# Fitting a minibinder to a Micrococcales metalloprotease

This site on a metalloprotease from Micrococcales posed a problem of mixed chemistry. Its helices and loops presented aromatic and aliphatic side chains next to charged groups, so a binder had to cover greasy surface while leaving polar atoms with water or a partner.

Target sequence: MNESVSDVFAALVEQFHLGQTAEEAGWLIGEGLFTDQVEGTALRSLKAPGTAYNDDVLGRDPQPATMDGYVDTRDDNGGVHLNSGIPNHAFYLLAVQLGGYAWERAGRIWYDAITGSHVHTDTDFAGFAAATASAAESRYGKESEELKAVTAAWTEVGVLE

Starting 65-residue minibinder: DLLERYRYFLFKSLGPEELRELVRKARENGIEVSERMERILSVDPSGSLEDVIDSFMRRVEERNR

Modelled complex:
């Protein structure tokens, strides 16, 4: 989960710096790291995992957006850098559903979940989803728009049923 | 300030070994890396991920005043 958290907050810092709403933002990680020789705009996308680059030399963005594309591998500590696209995409879905500035509600929910006692370095996607739902319920209420959006985001990416 | 937080998160997300390997592969094939990549590879990794997040969230609270 730390890789996804790092990507999420990189996106939030950029949006905060530029004054962008969730709708205005590009949701790209690592823009401009290579010159125009590389076909692609970034290394990762929260909005469309798997689409950030496609280059004849460097290959293509391997990240899945949902559990349907989950990579079960031993080479990348169980695919942590690959499968981080799934919780990344869930955050994107939450942020655009709520609208406005992503750091205000979606980012606060992630922050509350991360700083809570139930999230550790070995927490799986289902455990993190539960922590974000608990954070949203605690801050906004059991019948809140925010909790519904959190649940819908994780359902869309296939972490929740 | 915000730019350094951004680079820190990229460094932690992408991983220094993976970044260096990506740069090596690019250079072997005649692909130049940008100044932005050079700056990310030079990031001071000190501090915890949570501390940098806390610092950012405090900045968010200051704007809301």
């Amino acid at each position: 989960m730390n890789e996804s958290v790092s990507d999420v907050f990189a996106a939030l810092v950029e949006q905060f710096h530029l004054g962008q709403t969730a709708e205005e933002a590009g949701w790209l990680i690592g823009e401009g790291l290579f010159t125009d020789q590389v076909e692609g705009t970034a290394l990762r996308s929260l909005k469309a995992p798997g689409t950030a680059y496609n280059d004849d030399v460097l290959g293509r963005d391997p990240q899945p957006a949902t559990m349907d594309g989950y990579v079960d591998t031993r080479d990348d500590n169980g695919g942590v850098h690959l499968n981080s696209g799934i919780p990344n995409h869930a955050f994107y879905l939450l942020a655009v559903q709520l609208g406005g500035y992503a750091w205000e509600r979606a980012g606060r929910i992630w922050y509350d979940a991360i700083t809570g006692s139930h999230v550790h370095t070995d927490t799986d996607f289902a455990g993190f989803a539960a922590a974000t739902a608990s954070a949203a319920e605690s801050r906004y209420g059991k019948e809140s728009e925010e909790l519904k959006a959190v649940t819908a985001a994780w359902t869309e990416v296939g972490v929740l049923e | 300030d915000l730019l350094e937080r951004y680079r820190y998160f990229l460094f932690k997300s992408l991983g220094p070994e993976e970044l260096r390997e990506l740069v090596r592969k690019a250079r072997e094939n005649g692909i130049e890396v940008s100044e932005r990549m050079e700056r990310i590879l030079s990031v001071d990794p000190s501090g915890s991920l949570e501390d940098v997040i806390d610092s950012f969230m405090r900045r968010v609270e200051e704007r809301n005043r």

Nothing was measured experimentally; all structures and binding effects were computational predictions. Each candidate was built on, and compared with, the best design so far, called the incumbent. Its replacements were carried forward only if it became the new incumbent.

## Lys12Arg

Lys12Arg was predicted to be binding-neutral and was set aside. In binder helix 1, lysine had grazed target Ser6, and arginine merely brushed Asn2 as well, keeping the same charge at the interface's edge.

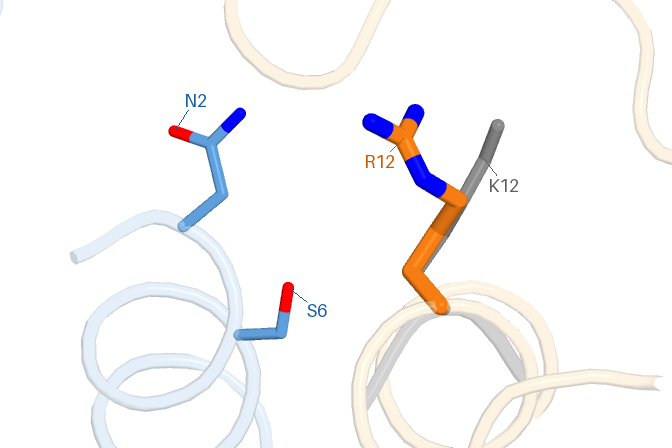
Lys12Arg near target Asn2 and Ser6, with the old side chain gray, the new one orange and target residues blue. The close-ups each come from a single predicted structure, whose polar contacts are dashed; the discussion ignores those that don't recur across predictions.

## Ala26Leu

In the Ala26Leu variant, predicted binding was far stronger, making it the incumbent. Alanine in helix 2 had rested against target Phe34, whereas leucine met target Leu58. The larger side chain probably covered this hydrophobic loop surface better, although some contacts elsewhere disappeared.

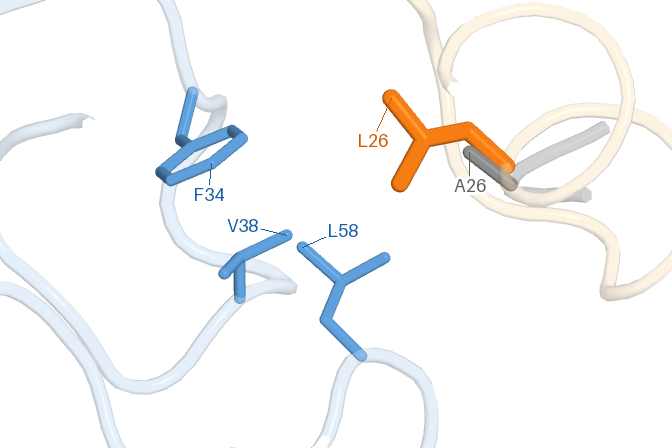
Ala26Leu with target Phe34, Val38 and Leu58.

## Ser13Tyr/Leu14Arg/Val60Gln

Modelling indicated that Ser13Tyr/Leu14Arg/Val60Gln would severely compromise binding. Tyrosine lay against target Asn2, Glu3 and Ser6 but gave up serine's hydrogen bonds to Asp7 and Arg44. The new arginine left target Leu43 and His81 for Arg44, where like charges may have repelled. Glutamine kept valine's partners, target Phe16 and Trp103.

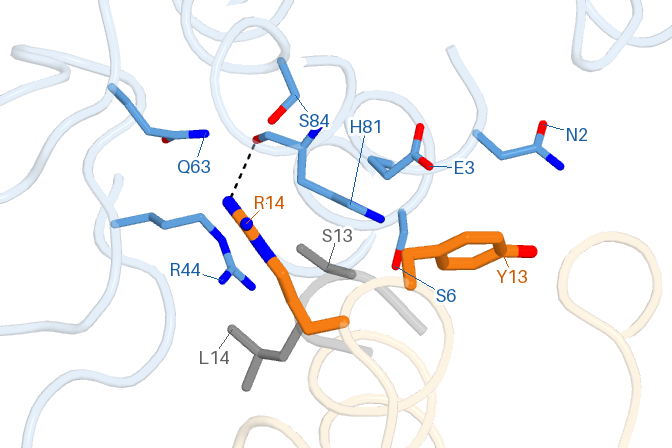
Ser13Tyr/Leu14Arg with target residues including Asn2, Glu3, Ser6, Arg44 and His81.

## Lys25Gln/Leu49Lys/Met57Pro

After Lys25Gln/Leu49Lys/Met57Pro, the binder was expected to bind far more loosely, and it could not be placed reliably. The original lysine had contacted target Val57 and Leu58, the leucine Asn2, and the methionine Phe9, Arg108 and Tyr111. Proline lacks a backbone amide hydrogen and may have disrupted binder helix 4, though its effect was not isolated.

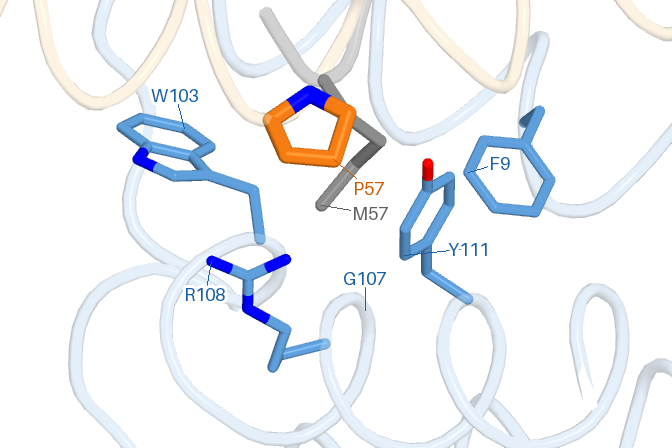
Met57Pro with target Phe9, Trp103, Gly107, Arg108 and Tyr111.

## Ser13Ala/Leu14Ile/Met37Ala

Ser13Ala/Leu14Ile/Met37Ala was a predicted loss for binding. Binder Ala13 found no lasting partner, and Ile14 only skimmed target His81. In helix 3, methionine had covered target Leu33 and Phe34, while alanine scarcely reached Leu33. Thinner packing plausibly contributed.

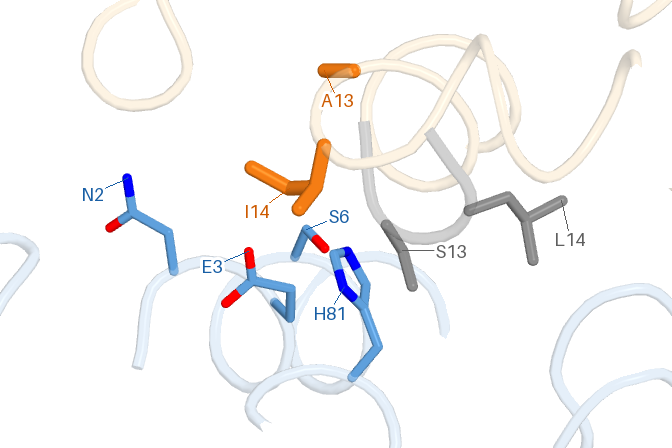
Ser13Ala/Leu14Ile near target Asn2, Glu3, Ser6 and His81, with the old binder overlaid on the new pose.

## Lys12Arg/Ser13Gly

In the Lys12Arg/Ser13Gly variant, modelled binding was stronger, and it became the incumbent. Arginine stayed peripheral. Glycine shed serine's side-chain contacts but kept the backbone hydrogen bond to target Arg44, and binder Leu22, Leu49 and Glu50 gained packing. Since Lys12Arg alone had been neutral in the starting design, glycine seemed the likelier contributor, perhaps by letting the binder settle differently.

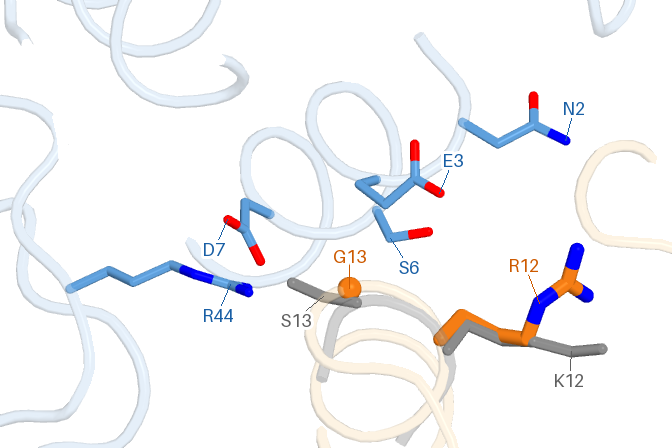
Lys12Arg/Ser13Gly with target Asn2, Glu3, Ser6, Asp7 and Arg44.

## Glu61Phe

Glu61Phe would probably compromise binding, according to the prediction. Glutamate in helix 4 had formed a salt bridge with target Arg108. Phenylalanine lay against the same arginine, but its ring apparently could not make up for the lost charge pairing.

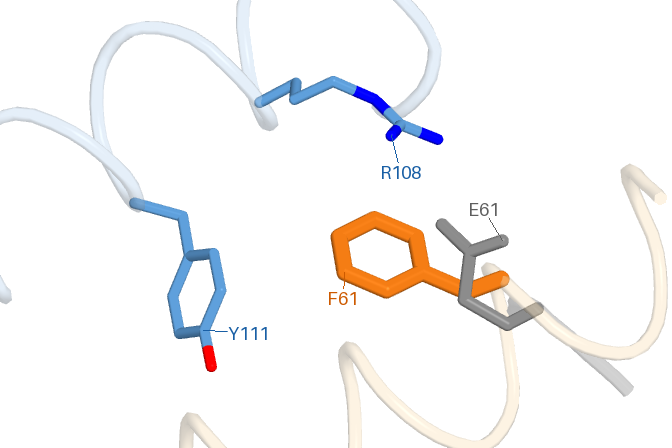
Glu61Phe beside target Arg108 and Tyr111.

## Phe9His/Glu18Lys

After Phe9His/Glu18Lys, the binder was predicted to hold far more loosely. Lysine turned a like-charge encounter with target Asp76 into a salt bridge. However, the more polar histidine lost phenylalanine's seat on target Ser6, Phe9, Ala10 and Val13, and binder Leu2 lost its packing too. The damage along helix 1 probably outweighed the new charge pair.

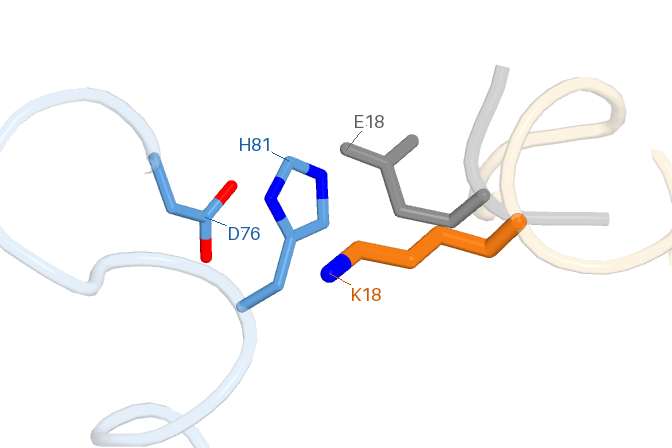
Glu18Lys beside target Asp76 and His81.

## Ile40Leu

Ile40Leu was computed to be binding-neutral and was not kept. Both isomers leaned from helix 3 onto target Leu33, suggesting that this contact tolerated either branching pattern.

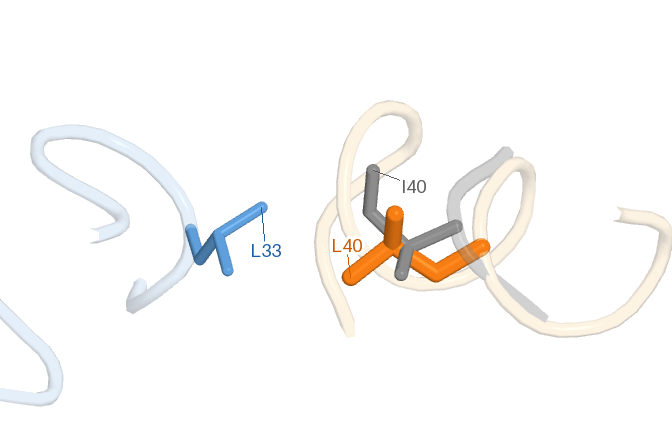
Ile40Leu beside target Leu33.

## Tyr6Lys/Leu14Met/Ile40Leu

In the Tyr6Lys/Leu14Met/Ile40Leu variant, predicted binding was weaker than in the incumbent. Lysine formed a salt bridge with target Glu14 but lost tyrosine's packing against Ala10. Methionine added contact with target Leu43, and leucine stayed on Leu33. As Ile40Leu alone had been neutral, suspicion fell on the other two replacements.

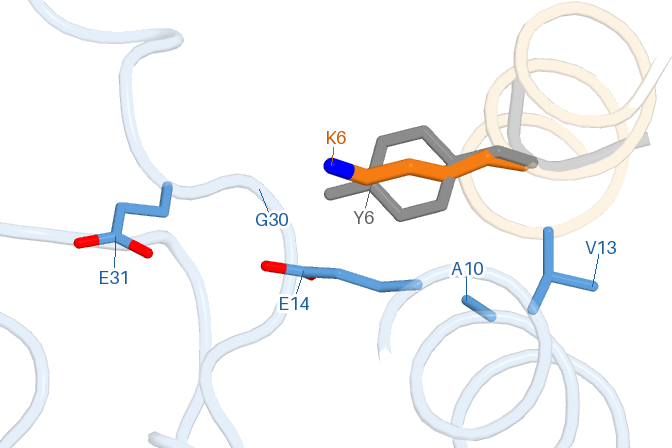
Tyr6Lys with target Ala10, Val13, Glu14, Gly30 and Glu31.

## Arg12Asn/Phe56Leu/Arg63Lys

With Arg12Asn/Phe56Leu/Arg63Lys, binding was expected to be badly compromised. Asparagine remained marginal. Phenylalanine had spanned target Phe9, Leu12, Val13 and Phe16, but leucine no longer reached Phe9. Lysine lost arginine's hydrogen bond to the backbone of target Phe16. Either change could have loosened helix 4.

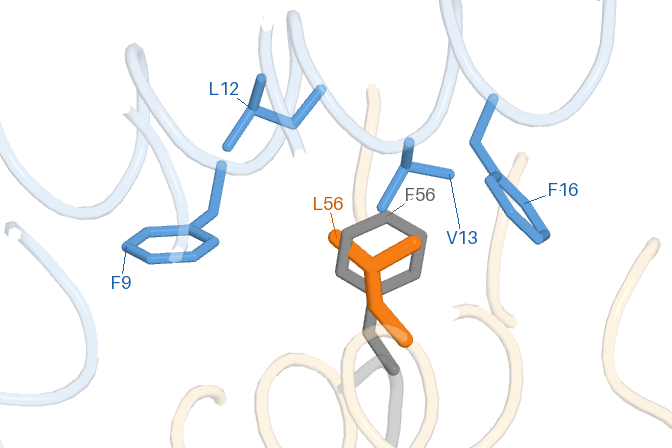
Phe56Leu with target Phe9, Leu12, Val13 and Phe16.

## Arg5Met/Glu50Asp/Phe56Lys

After Arg5Met/Glu50Asp/Phe56Lys, computed binding was far looser, with no trustworthy pose to inspect. The original arginine had only grazed target Val13, and the glutamate had touched Thr115. Putting a charged lysine where phenylalanine had covered a hydrophobic patch was the most plausible cause.

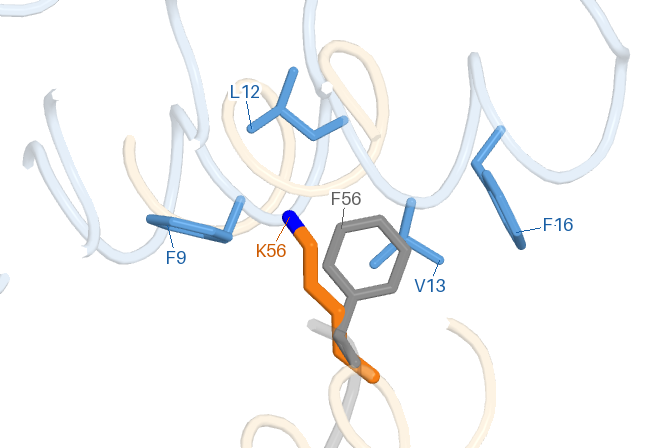
Phe56Lys laid onto the earlier design's pose, with target Phe9, Leu12, Val13 and Phe16.

## Asp54Phe

Asp54Phe was a large predicted loss for binding. Aspartate in helix 4 had both touched and hydrogen-bonded to target Tyr111, whereas phenylalanine hardly met it. Binder Leu2 also lost its packing. This lone replacement suggested that a small polar partner suited the tyrosine better than a bulky ring at this position.

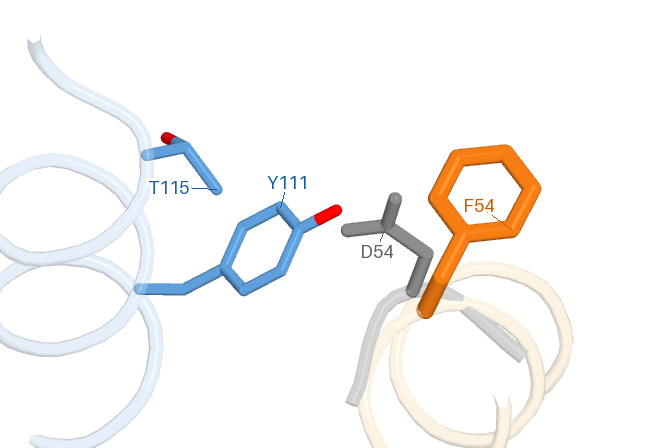
Asp54Phe near target Tyr111 and Thr115.

## Arg5Phe/Leu10Ile/Glu18Asn

In the Arg5Phe/Leu10Ile/Glu18Asn variant, predicted binding was stronger, and it took over as incumbent. Phenylalanine settled on target Val13, which arginine had only brushed. Isoleucine kept target Ile29 and traded Gly30 for Ala10. Asparagine preserved the hydrogen bond to target His81 while removing a negative charge near Asp76. Better packing and less repulsion may both have helped, but their shares could not be separated.

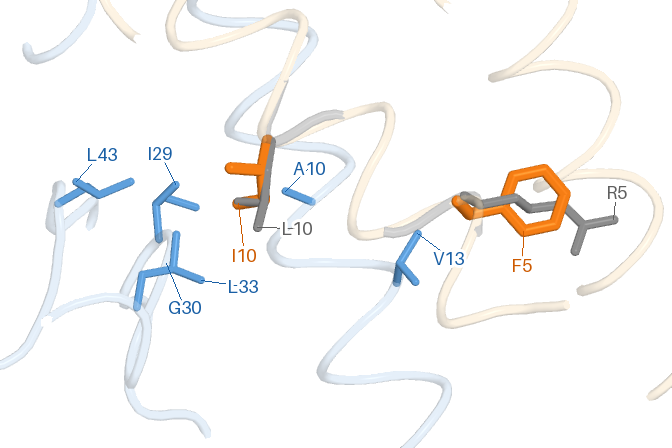
Arg5Phe/Leu10Ile with target residues including Ala10, Val13, Ile29 and Gly30.

## Leu14Met/Ile40Leu

Modelling suggested that Leu14Met/Ile40Leu would leave binding essentially untouched, so the incumbent stayed. Methionine retained the backbone hydrogen bond to target His81, and leucine the contact with Leu33. Although the incumbent had since changed, this pointed to Tyr6Lys as the likely liability when it accompanied this pair.

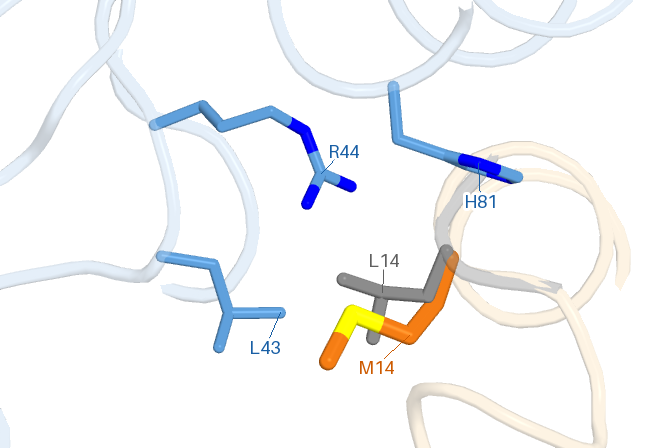
Leu14Met near target Leu43, Arg44 and His81.

## Gly15Ala/Ser34Ala

After Gly15Ala/Ser34Ala, the binder was expected to bind far more loosely. Both positions lay in binder loops. Ala15 engaged target His81, while binder Asn18 lost its hydrogen bond to that residue. Ala34 touched target Leu33 but had no hydroxyl to bond with its backbone. Lost polar contacts or reduced loop flexibility may have been responsible.

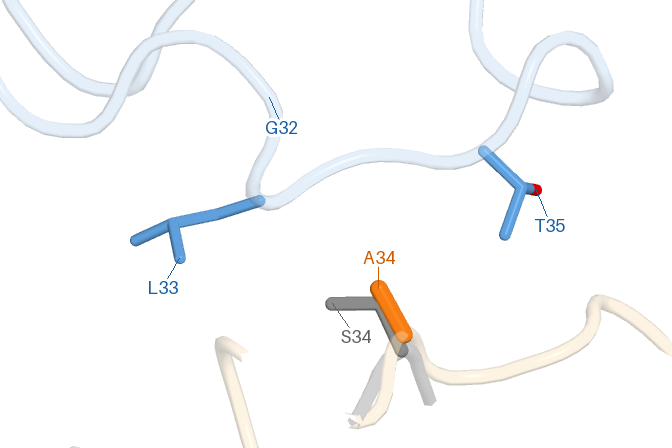
Ser34Ala with target Gly32, Leu33 and Thr35.

## Glu50Lys

Glu50Lys was binding-neutral in the prediction and was not retained. Glutamate in helix 4 had rested on target Thr115, while lysine lay against Ile114 and hydrogen-bonded to its backbone. The sign of the charge seemed to matter little here.

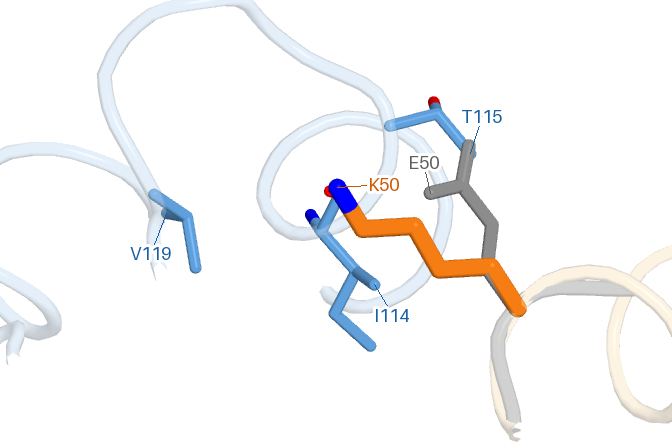
Glu50Lys near target Ile114, Thr115 and Val119.

## Gly13Lys/Glu61Asp

In the Gly13Lys/Glu61Asp variant, modelled binding was far weaker than in the incumbent. Aspartate kept the salt bridge to target Arg108, but lysine lost glycine's backbone hydrogen bond to Arg44 and found no stable partner. That made binder position 13 the likelier cause, though the shorter acid could also have contributed.

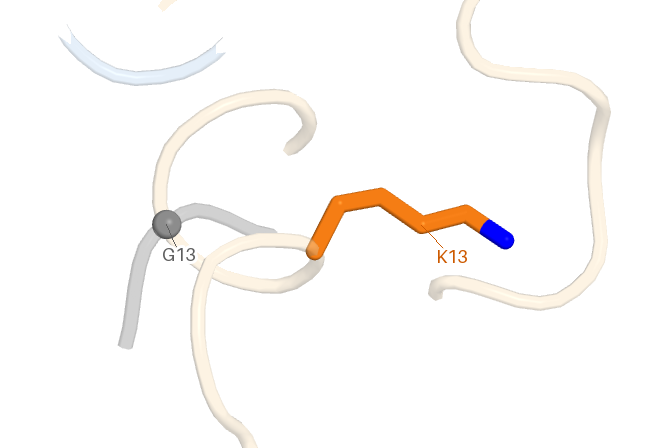
Gly13Lys, with the old binder overlaid on the new pose and no target residue close enough to draw.

## The resulting design

The best design overall carried Arg5Phe/Leu10Ile/Lys12Arg/Ser13Gly/Glu18Asn/Ala26Leu and was predicted to bind far better than the start.

Final sequence: DLLEFYRYFIFRGLGPENLRELVRKLRENGIEVSERMERILSVDPSGSLEDVIDSFMRRVEERNR

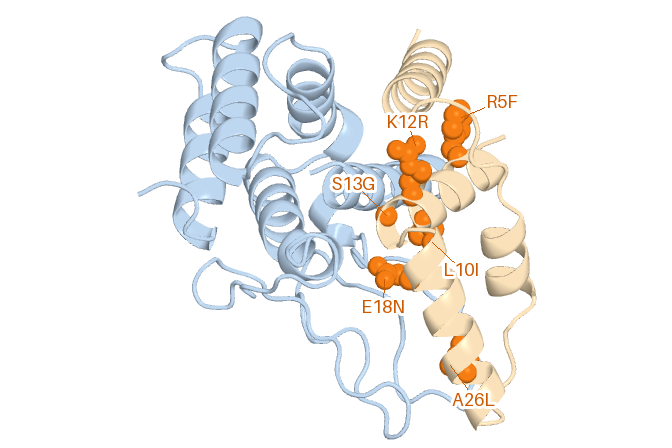
The whole final complex, with the target pale blue, the binder pale orange and side chains differing from the start as orange spheres.

## What this target wanted from a binder

The predictions favored aromatic side chains at binder positions 5, 6, 9 and 56, covering the target helix that bore Phe9, Ala10, Val13 and Phe16, although this evidence came from combined replacements. Against the target's loops they favored leucine at binder position 26, the clearest single gain, along with methionine at 37 and either isoleucine or leucine at 40.

Among polar contacts, they favored binder Asp54 facing target Tyr111 and binder Glu61 facing target Arg108. More tentatively, they supported binder Asn18 beside target His81, binder Ser34 and Arg63 bonding to the target backbone, and glycines at binder positions 13 and 15.

They argued against phenylalanine at binder positions 54 and 61 and, less directly, against bulk at 13, positive charge at 6, 14 or 56, and proline within helix 4. Candidates that gained a salt bridge while giving up aromatic packing were predicted to bind less well.